Mutations of a minibinder against the Escherichia coli fatty acid metabolism regulator

The target is the fatty acid metabolism regulator protein (FadR), a transcription factor from Escherichia coli. Its site is mostly helical, with hydrophobic patches bordered by polar and charged side chains.

Target sequence: VIKAQSPAGFAEEYIIESIWNNRFPPGTILPAERELSELIGVTRTTLREVLQRLARDGWLTIQHGKPTKVNNFWETSGLNILETLARLDHESVPQLIDNLLSVRTNISTIFIRTAFRQHPDKAQEVLATANEVADHADAFAELDYNIFRGLAFASGNPIYGLILNGMKGLYTRIGRHYFANPEARSLALGFYHKLSALCSEGAHDQVYETVRRYGHESGEIWHRMQKNLPGDLAIQGR

Starting binder, 64 residues: SPNLTPRQYRIAFARRFFSRFLREGVGEKDPEVTDDDLRAAFDALMALVISLLDGDGYTDDDPQ

Here is the predicted structure of the unmutated complex.
């Protein structure tokens, strides 16, 4: 049971709550360190540690010789926390990759439909980049990320791109391993071509099922690769 | 109000952040986006955040 908070925990909570409650509005500057430490009731040393942690997590921007700025998560890369955390220990967290793929599926069903509805010509330009992809892992990893990100921006709402930016490091690193499997490359090409056809046909109602099916099938390939299945199912090119 | 561990705090914040992000940044701006779409997206984002916190070693105890 949580009975007591450390001074650092209290200060962290106070600042986060103040950002949410617009006491420290996103896009503005934070009160000076001396004033803030007095307000919260912690030492300046404790506050500095908290501010550094909050900046690492994407809440604040700290620059030498300048006031600390409260980030605007609606307009910026306020999801840098995901990118930073994704660099750590992914191989010992079995659900991490599945959850990453689940985010891709559940967010992209939204922005792909919007992209097809709002900017179908831009969406087709993005999808057409698959036509010239080199048939090897690194090229497909780059292509795949750029297609999802490009469709996110084709939706006309850049907020989706912030999620994709936060996931880039982990997603592309996993993609370089995943696309070593030629079955994975073939499945992806089929998916991009299917999306292009849906866009041309105006069949936006089929996007949800198409993306979910791709998420399931790509996840199954990944899981087979992780289990090192025997025989002719063995993965080459690691 | 109750005292939260650093992990509990980050989860509570992520919940409030993604709820606002999806409602104000997505749902209110696009009437074709359904509540089911938003709920599925929210659940996926929360699951990812929890996985990342577990992988980073965040616990209900004090961090190192």
């Amino acid at each position: 049971v949580i009975k007591a908070q450390s001074p650092a925990g209290f200060a962290e909570e106070y600042i986060i709550e103040s950002i949410w409650n617009n006491r420290f509005p996103p896009g503005t500057i934070l009160p000076a360190e001396r004033e803030l430490s007095e307000l919260i009731g912690v030492t300046r040393t404790t506050l500095r540690e908290v501010l550094q942690r909050l900046a690492r997590d994407g809440w604040l921007t700290i620059q030498h010789g300048k006031p600390t700025k409260v980030n605007n998560f609606w307009e910026t890369s306020g999801l840098n926390i995901l990118e930073t955390l994704a660099r750590l220990d992914h191989e010992s967290v079995p659900q991490l990759i599945d959850n990453l793929l689940s985010v891709r599926t559940n967010i992209s069903t939204i922005f792909i439909r919007t992209a097809f509805r709002q900017h179908p010509d831009k969406a087709q330009e993005v999808l057409a980049t698959a036509n010239e992809v080199a048939d090897h892992a690194d090229a497909f990893a780059e292509l795949d990320y750029n297609i999802f990100r490009g469709l996110a921006f084709a939706s006309g709402n850049p907020i989706y791109g912030l999620i994709l930016n936060g996931m880039k490091g982990l997603y592309t690193r996993i993609g370089r391993h995943y696309f070593a499997n030629p079955e994975a490359r073939s499945l992806a090409l089929g998916f991009y071509h299917k999306l292009s056809a849906l866009c041309s046909e105006g069949a936006h109602d089929q996007v949800y099922e198409t993306v979910r099916r791709y998420g399931h099938e790509s996840g199954e390939i990944w899981h087979r690769m992780q289990k090192n299945l025997p025989g002719d199912l063995a993965i080459q090119g690691r | 109000s109750p005292n939260l561990t650093p992990r509990q705090y980050r989860i509570a914040f992520a919940r409030r952040f993604f709820s606002r992000f999806l409602r104000e940044g997505v749902g209110e701006k696009d009437p074709e986006v359904t509540d089911d779409d938003l709920r599925a997206a929210f659940d996926a984002l929360m699951a990812l955040v929890i996985s990342l916190l577990d992988g980073d070693g965040y616990t209900d105890d004090d961090p190192q």

At the start, binder helix 1 lays phenylalanines against target residues including Trp20, Trp59, Phe73 and Ile159, while helix 2 runs along the target from Arg113 to Leu96 and on to Leu88. All structures and effects on binding come from computer modelling, not measurement. Every mutation is made in the binder, and each design is compared with the baseline, the best design up to that point.

1. Mutating tyrosine 9 to arginine is predicted to weaken binding. In helix 1, Tyr9 rests against target Glu13, whereas Arg9 forms a salt bridge with Glu12 but also approaches the target's Arg53. Repulsion and the loss of ring packing may outweigh the new charge pair. The starting binder remains the baseline.

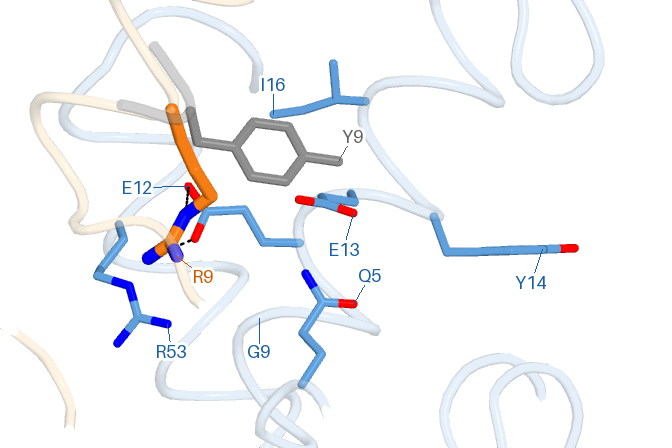
Tyrosine 9 (gray) to arginine (orange), with target residues in blue, including Glu12, Glu13 and Arg53. These views use one predicted model apiece and draw its polar contacts as dashes; the text counts only contacts that most of the models share.

2. Tyrosine 9 to arginine together with alanine 44 to serine is expected to enhance affinity greatly. Arg9 has no stable partner here. In helix 2, Ser44 keeps the alanine's packing against target Ser102 and Val103 and hydrogen bonds to Asn106, as the backbone of binder Ala40 now does too. Comparison with design 1 credits the serine, probably because its small hydroxyl satisfies the asparagine amide without crowding it. Both mutations enter the baseline.

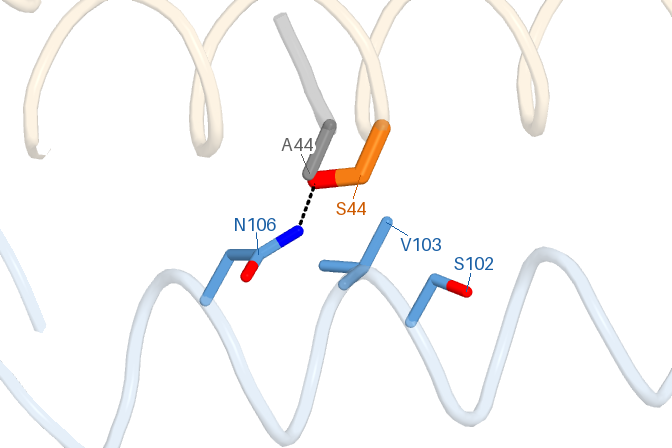
Alanine 44 to serine beside target Ser102, Val103 and Asn106.

3. For glutamate 24 to leucine, the predicted effect is slightly negative. Neither side chain holds a contact with the target from this helix 1 position. The binder shifts, bringing its Phe13 and Phe17 onto target Gly78, but the contacts do not explain the decline.

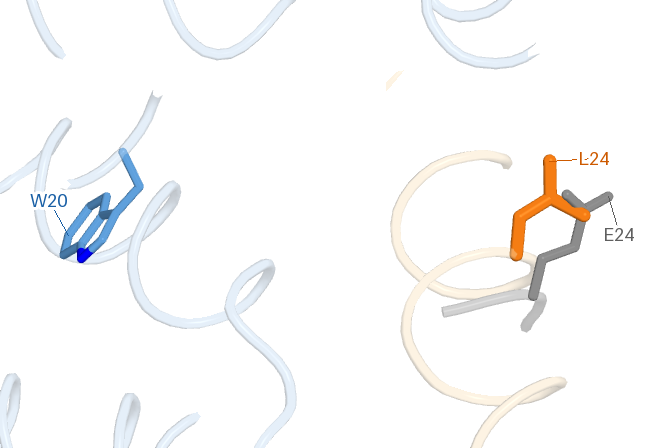
Glutamate 24 to leucine near target Trp20.

4. Changing arginine 10 to lysine leaves predicted affinity about the same. Arg10 has no lasting contact in the baseline, while Lys10 pairs with target Asp57 and touches Ile81. Any benefit may be offset elsewhere, as binder Arg9 nears the like-charged target Arg56. The baseline stands.

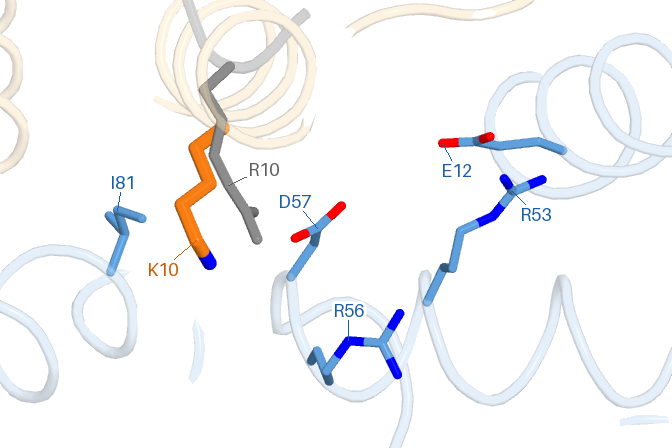
Arginine 10 to lysine, with target Arg56, Asp57 and Ile81.

5. With serine 51 to tyrosine and leucine 52 to asparagine, the design is expected to be a far weaker binder. In the baseline, Ser51 hydrogen bonds to target Asn99, and Leu52 sits against target Leu85, His90 and Leu96. The mutant cannot be placed reliably, so its contacts are unknown. A polar amide probably suits this leucine patch poorly, and tyrosine may be too bulky, but their effects cannot be separated.

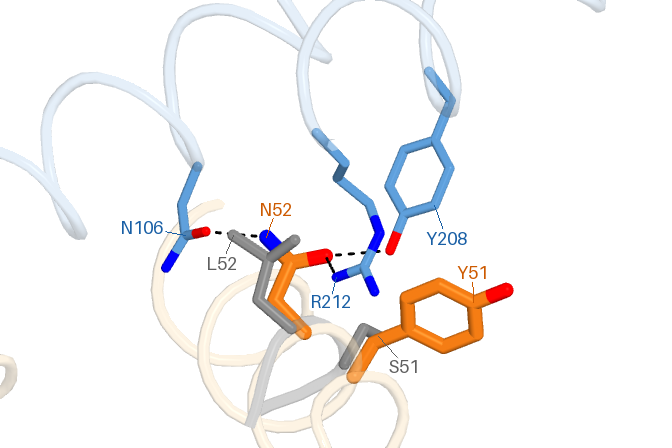
Serine 51 to tyrosine and leucine 52 to asparagine, with the old binder overlaid on the new pose and target Asn106, Tyr208 and Arg212 drawn.

6. Mutation of glutamate 24 to isoleucine is expected to reduce affinity slightly. Unlike the glutamate, Ile24 reaches target Ile16 as the binder repositions. Leucine fares similarly without such a contact, which suggests that this position mildly prefers a charged or polar side chain.

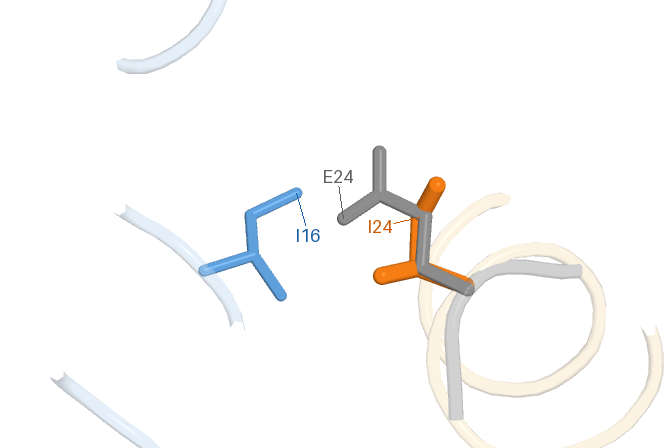
Glutamate 24 to isoleucine near target Ile16, with the old binder overlaid on the new pose.

7. The design carrying arginine 10 to lysine and phenylalanine 21 to leucine is predicted to bind slightly more tightly. Neither residue at position 10 engages the target steadily. In a shifted pose, Leu21 retains target Ile159 and Ile163, gives up Trp74, Leu79 and Leu162, and gains Trp20. Since Lys10 alone is neutral, the smaller leucine probably helps helix 1 settle, alone or with the lysine. Both mutations are carried forward.

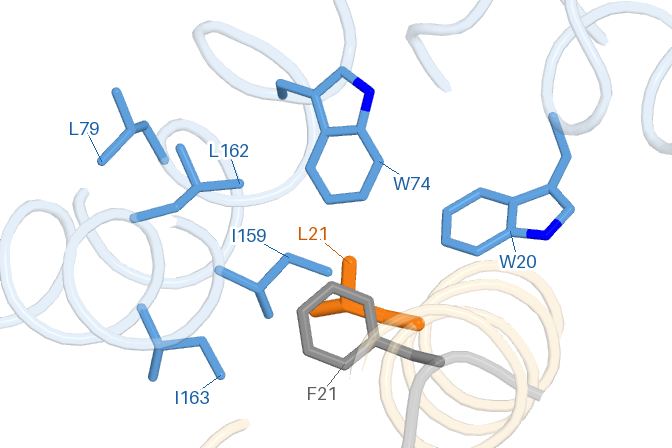
Phenylalanine 21 to leucine among target Trp20, Trp74, Ile159 and Ile163.

8. Serine 51 to valine has essentially no predicted effect. Valine still touches target Leu96 but lacks the hydroxyl that bonds to Asn99, and the backbone of binder Ala47 also loses its bond to that residue. New packing by binder Phe17 and Phe18 in the altered pose may compensate. Ser51 stays.

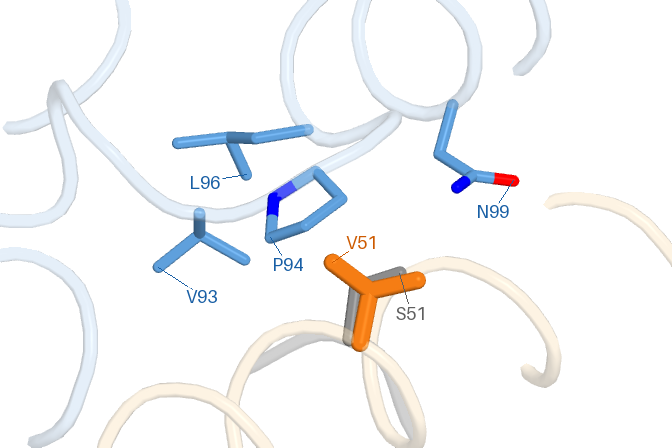
Serine 51 to valine near target Leu96 and Asn99, with the old binder overlaid on the new pose.

9. Changing leucine 21 to methionine is expected to leave affinity unchanged. Both side chains contact target Trp20, Ile159 and Ile163, so this hydrophobic patch appears to accept either of these similarly sized residues. The baseline keeps leucine.

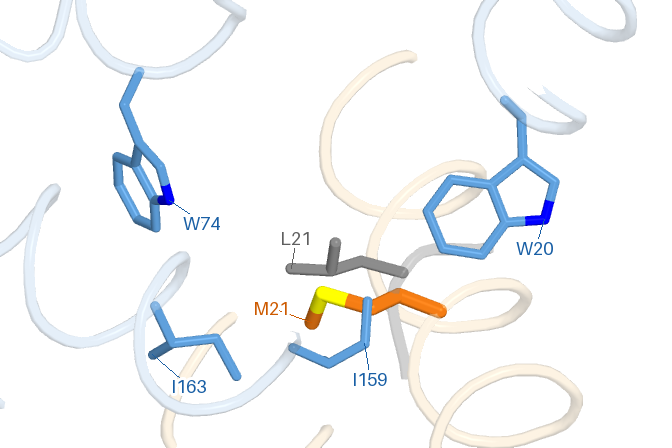
Leucine 21 to methionine, with target Trp20, Trp74, Ile159 and Ile163.

10. Glycine 25 to glutamate with leucine 45 to tryptophan is predicted to weaken binding. Glu25 keeps the backbone hydrogen bond to target Asn157 but sets a charged side chain against Ile159. Trp45 extends beyond target Val103 to Gly78 and Leu79, while binder Leu21 loses target Ile163. Either a poorly solvated charge or the bulky ring could be responsible.

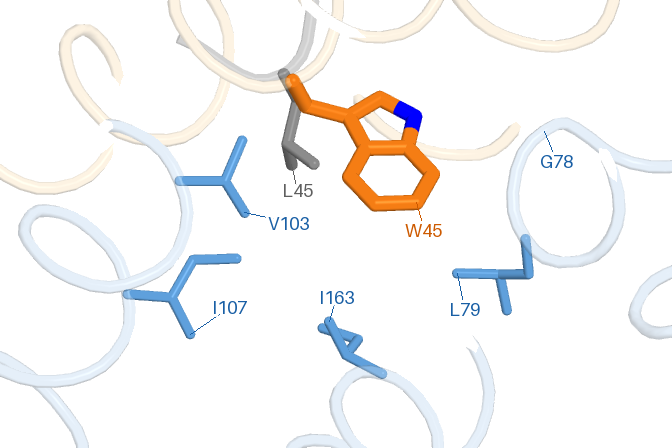
Leucine 45 to tryptophan among target Gly78, Leu79 and Val103.

11. Combining arginine 16 to tyrosine with alanine 41 to phenylalanine gives a negative predicted effect. Tyr16 touches target Ile16 and hydrogen bonds to Glu17, where the arginine has no regular partner. Phe41 presses on target Ile107, Ile110 and Ile163, whereas alanine only grazes the surface. The binder moves, and its Ala40 no longer packs against target Asn106, so the added bulk may disturb the existing fit. Neither mutation is tested alone.

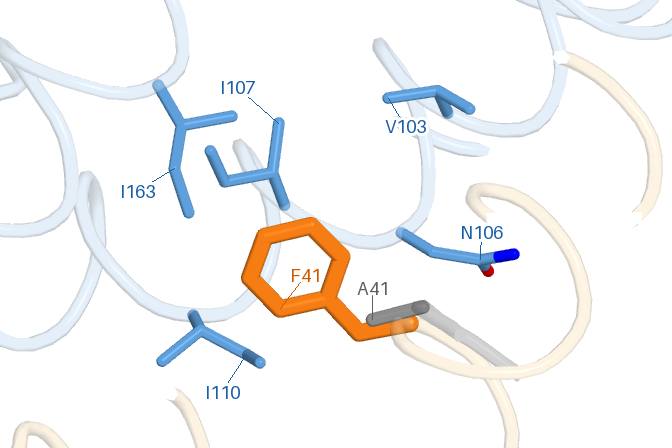
Alanine 41 to phenylalanine near target Asn106, Ile107, Ile110 and Ile163.

12. With leucine 21 to methionine and glycine 25 to tyrosine, predicted binding is about equal to the baseline's. Met21 holds target Ile159 and Ile163 but not Trp20. Tyr25 keeps the backbone bond to target Asn157, adds packing on Ile16, Trp59 and Ile159, and hydrogen bonds to Asp57 and Trp59. The accompanying rearrangement may cancel these gains, and neither mutation is kept.

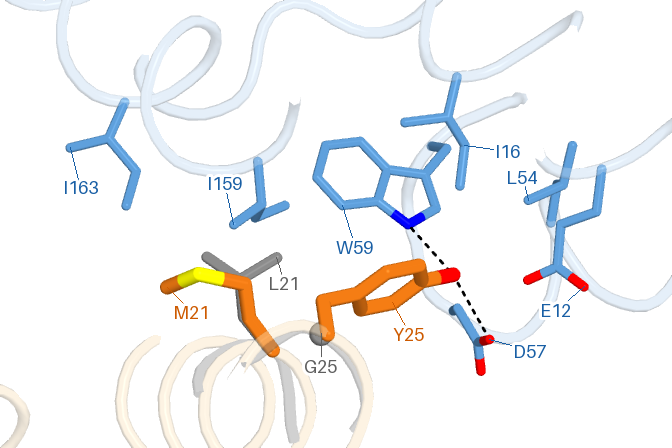
Leucine 21 to methionine and glycine 25 to tyrosine near target Asp57, Trp59 and Ile159, with the old binder overlaid on the new pose.

13. Arginine 9 to lysine plus arginine 16 to glutamine is predicted to be neutral. Neither arginine is firmly engaged in the baseline. Lys9 forms a salt bridge with target Glu12 but lies near Arg53, so attraction and repulsion may balance. Gln16 hydrogen bonds to target Trp20 without evident benefit, and the baseline is retained.

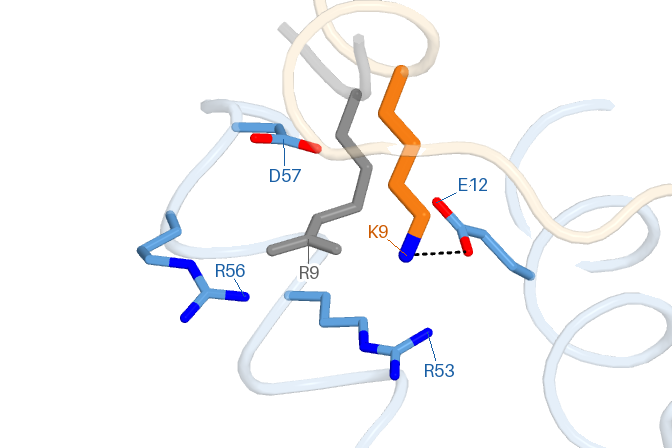
Arginine 9 to lysine near target Glu12, Arg53, Arg56 and Asp57.

14. Mutating aspartate 56 to alanine is predicted to strengthen binding slightly. At the end of helix 2, Asp56 touches target Thr84, whereas Ala56 rests on Leu88. The pose adjusts, and binder Gly55 gains a backbone-to-backbone hydrogen bond with target Glu91. Removing a negative charge near the target's acidic Asp89 and Glu91 may let the helix end settle against this loop. Ala56 joins the baseline.

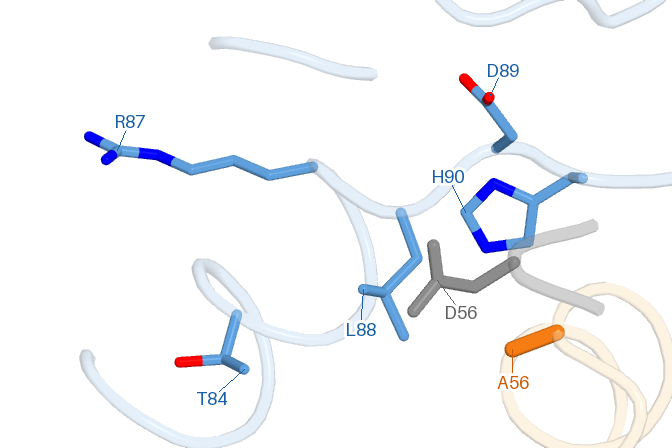
Aspartate 56 to alanine beside target Thr84, Leu88 and Asp89.

15. Glycine 55 to histidine makes little difference to expected affinity. The glycine's backbone bond to target Glu91 gives way to side-chain hydrogen bonds with the backbones of target Leu88 and Glu91, while binder Leu48 loses target Met167. The exchange appears even, and glycine stays.

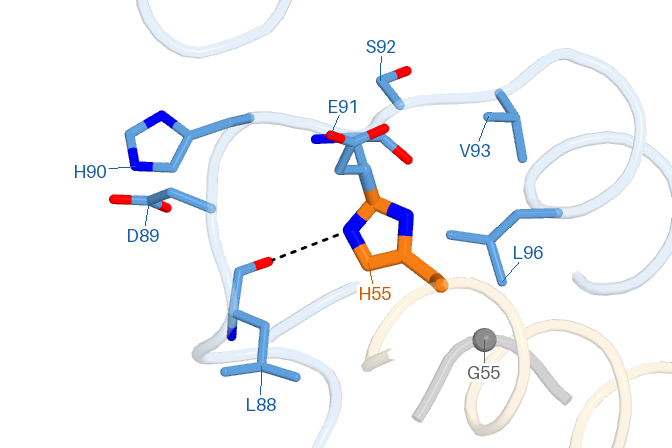
Glycine 55 to histidine, with target Leu88, His90 and Glu91.

16. For leucine 45 to isoleucine with alanine 56 to lysine, the predicted effect is negligible. Ile45 adds target Ile107 to the existing Val103 contact. Lys56 extends from target Leu88 to Leu85 and His90 and bonds to the Leu88 backbone. Binder Gly55 and Ser51, however, lose target Glu91 and Leu96 respectively, which may offset the additions. The pair is not adopted.

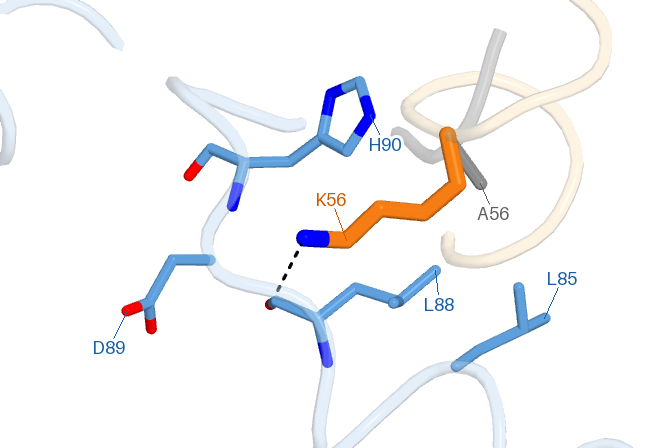
Alanine 56 to lysine near target Leu85, Leu88, Asp89 and His90.

17. Proline 2 to glutamate and asparagine 3 to valine together leave predicted binding much as it is. In the binder's N-terminal loop, Pro2 touches target Gln5, and Asn3 bonds to the backbone of target Ala4. Neither replacement finds a partner, suggesting that these peripheral contacts contribute little. The baseline is unchanged.

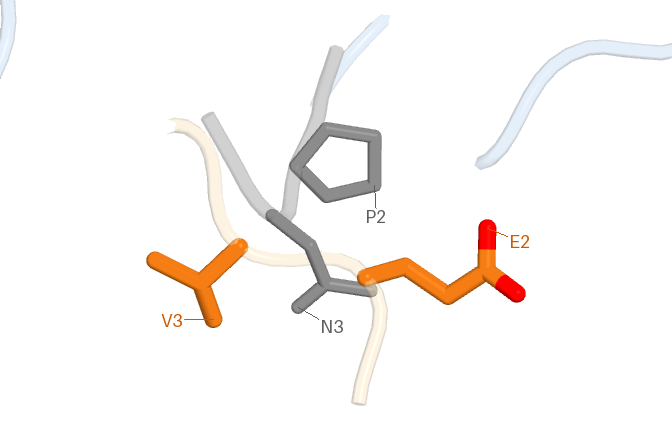
Proline 2 to glutamate and asparagine 3 to valine, with the old binder overlaid on the new pose and no target residue near enough to draw.

18. The design with arginine 9 to tryptophan and leucine 21 to methionine is expected to bind about as well as the baseline. Trp9 exchanges the arginine's mixed charge contacts for packing on target Glu13, Ile16 and Glu17, with a hydrogen bond to the last. Met21 adds target Leu79 to the leucine's contacts. The contacts do not explain the absence of a gain, and neither mutation is retained.

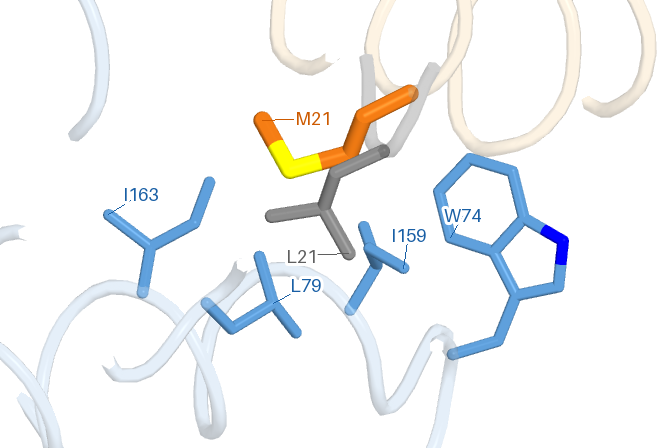
Leucine 21 to methionine among target Trp74, Leu79, Ile159 and Ile163.

19. Serine 1 to arginine with glycine 55 to glutamine produces no appreciable change in predicted affinity. Ser1 only brushes target Glu13, and Arg1 makes no persistent contact. Gln55 replaces the glycine's backbone bond with side-chain bonds to the backbones of target Glu91 and Val93, but the pose moves and binder Leu52 loses target Leu96. Gains and losses probably cancel, and the baseline stands.

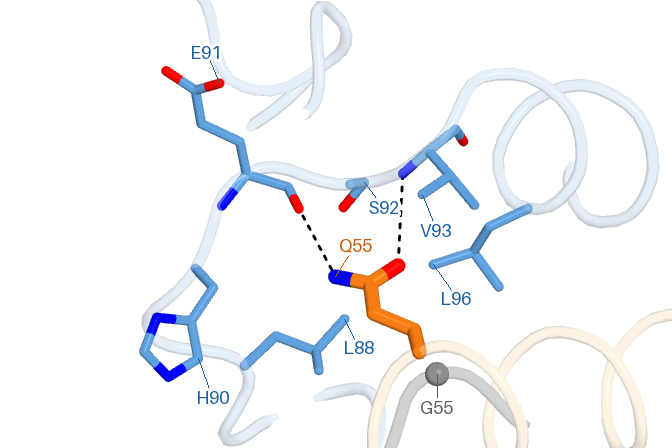
Glycine 55 to glutamine near target Leu88, Glu91, Ser92 and Val93.

The best design overall is design 14, which carries Arg9, Lys10, Leu21, Ser44 and Ala56 and is predicted to bind far more tightly than the starting binder, with a confidently modelled interface.

Final sequence: SPNLTPRQRKIAFARRFFSRLLREGVGEKDPEVTDDDLRAAFDSLMALVISLLDGAGYTDDDPQ

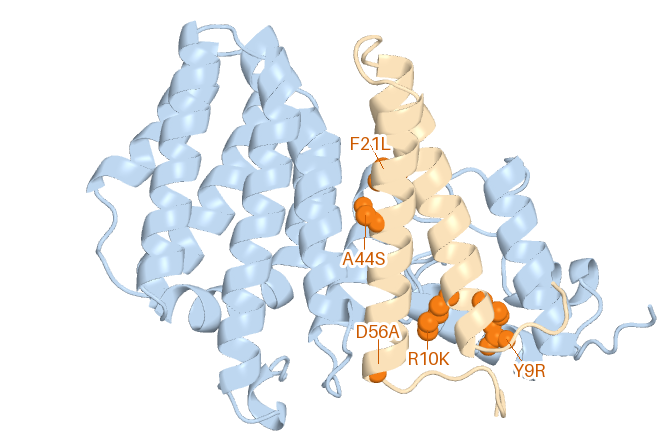
The whole final complex, with the target pale blue, the binder pale orange and side chains that differ from the start as orange spheres.

The predictions favor a binder whose helix 2 combines small polar residues with leucines. The clearest preference is for serine at position 44, which hydrogen bonds to target Asn106. Binder Leu45 and Leu48 cover target Val103, and binder Leu52 meets target Leu85 and Leu96. Position 51 accepts serine or valine, and position 56 slightly prefers alanine to aspartate.

On helix 1, the predictions favor leucine or methionine at position 21, against target Ile159 and Ile163. Binder Phe13, Phe17 and Phe18 supply further packing, while binder Asp30 and Asp37 form salt bridges with target Arg117 and Arg113, although no mutation tests these five. The N-terminus and position 55 tolerate change, and extra contacts alone often bring no predicted gain.

The change most to avoid is tyrosine at binder position 51 combined with asparagine at 52. The predictions also disfavor the larger pairs Glu25 with Trp45 and Tyr16 with Phe41 and, mildly, leucine or isoleucine in place of Glu24. Arg9 is unfavorable on its own and enters the final design only alongside Ser44, so its presence does not show that the target prefers it.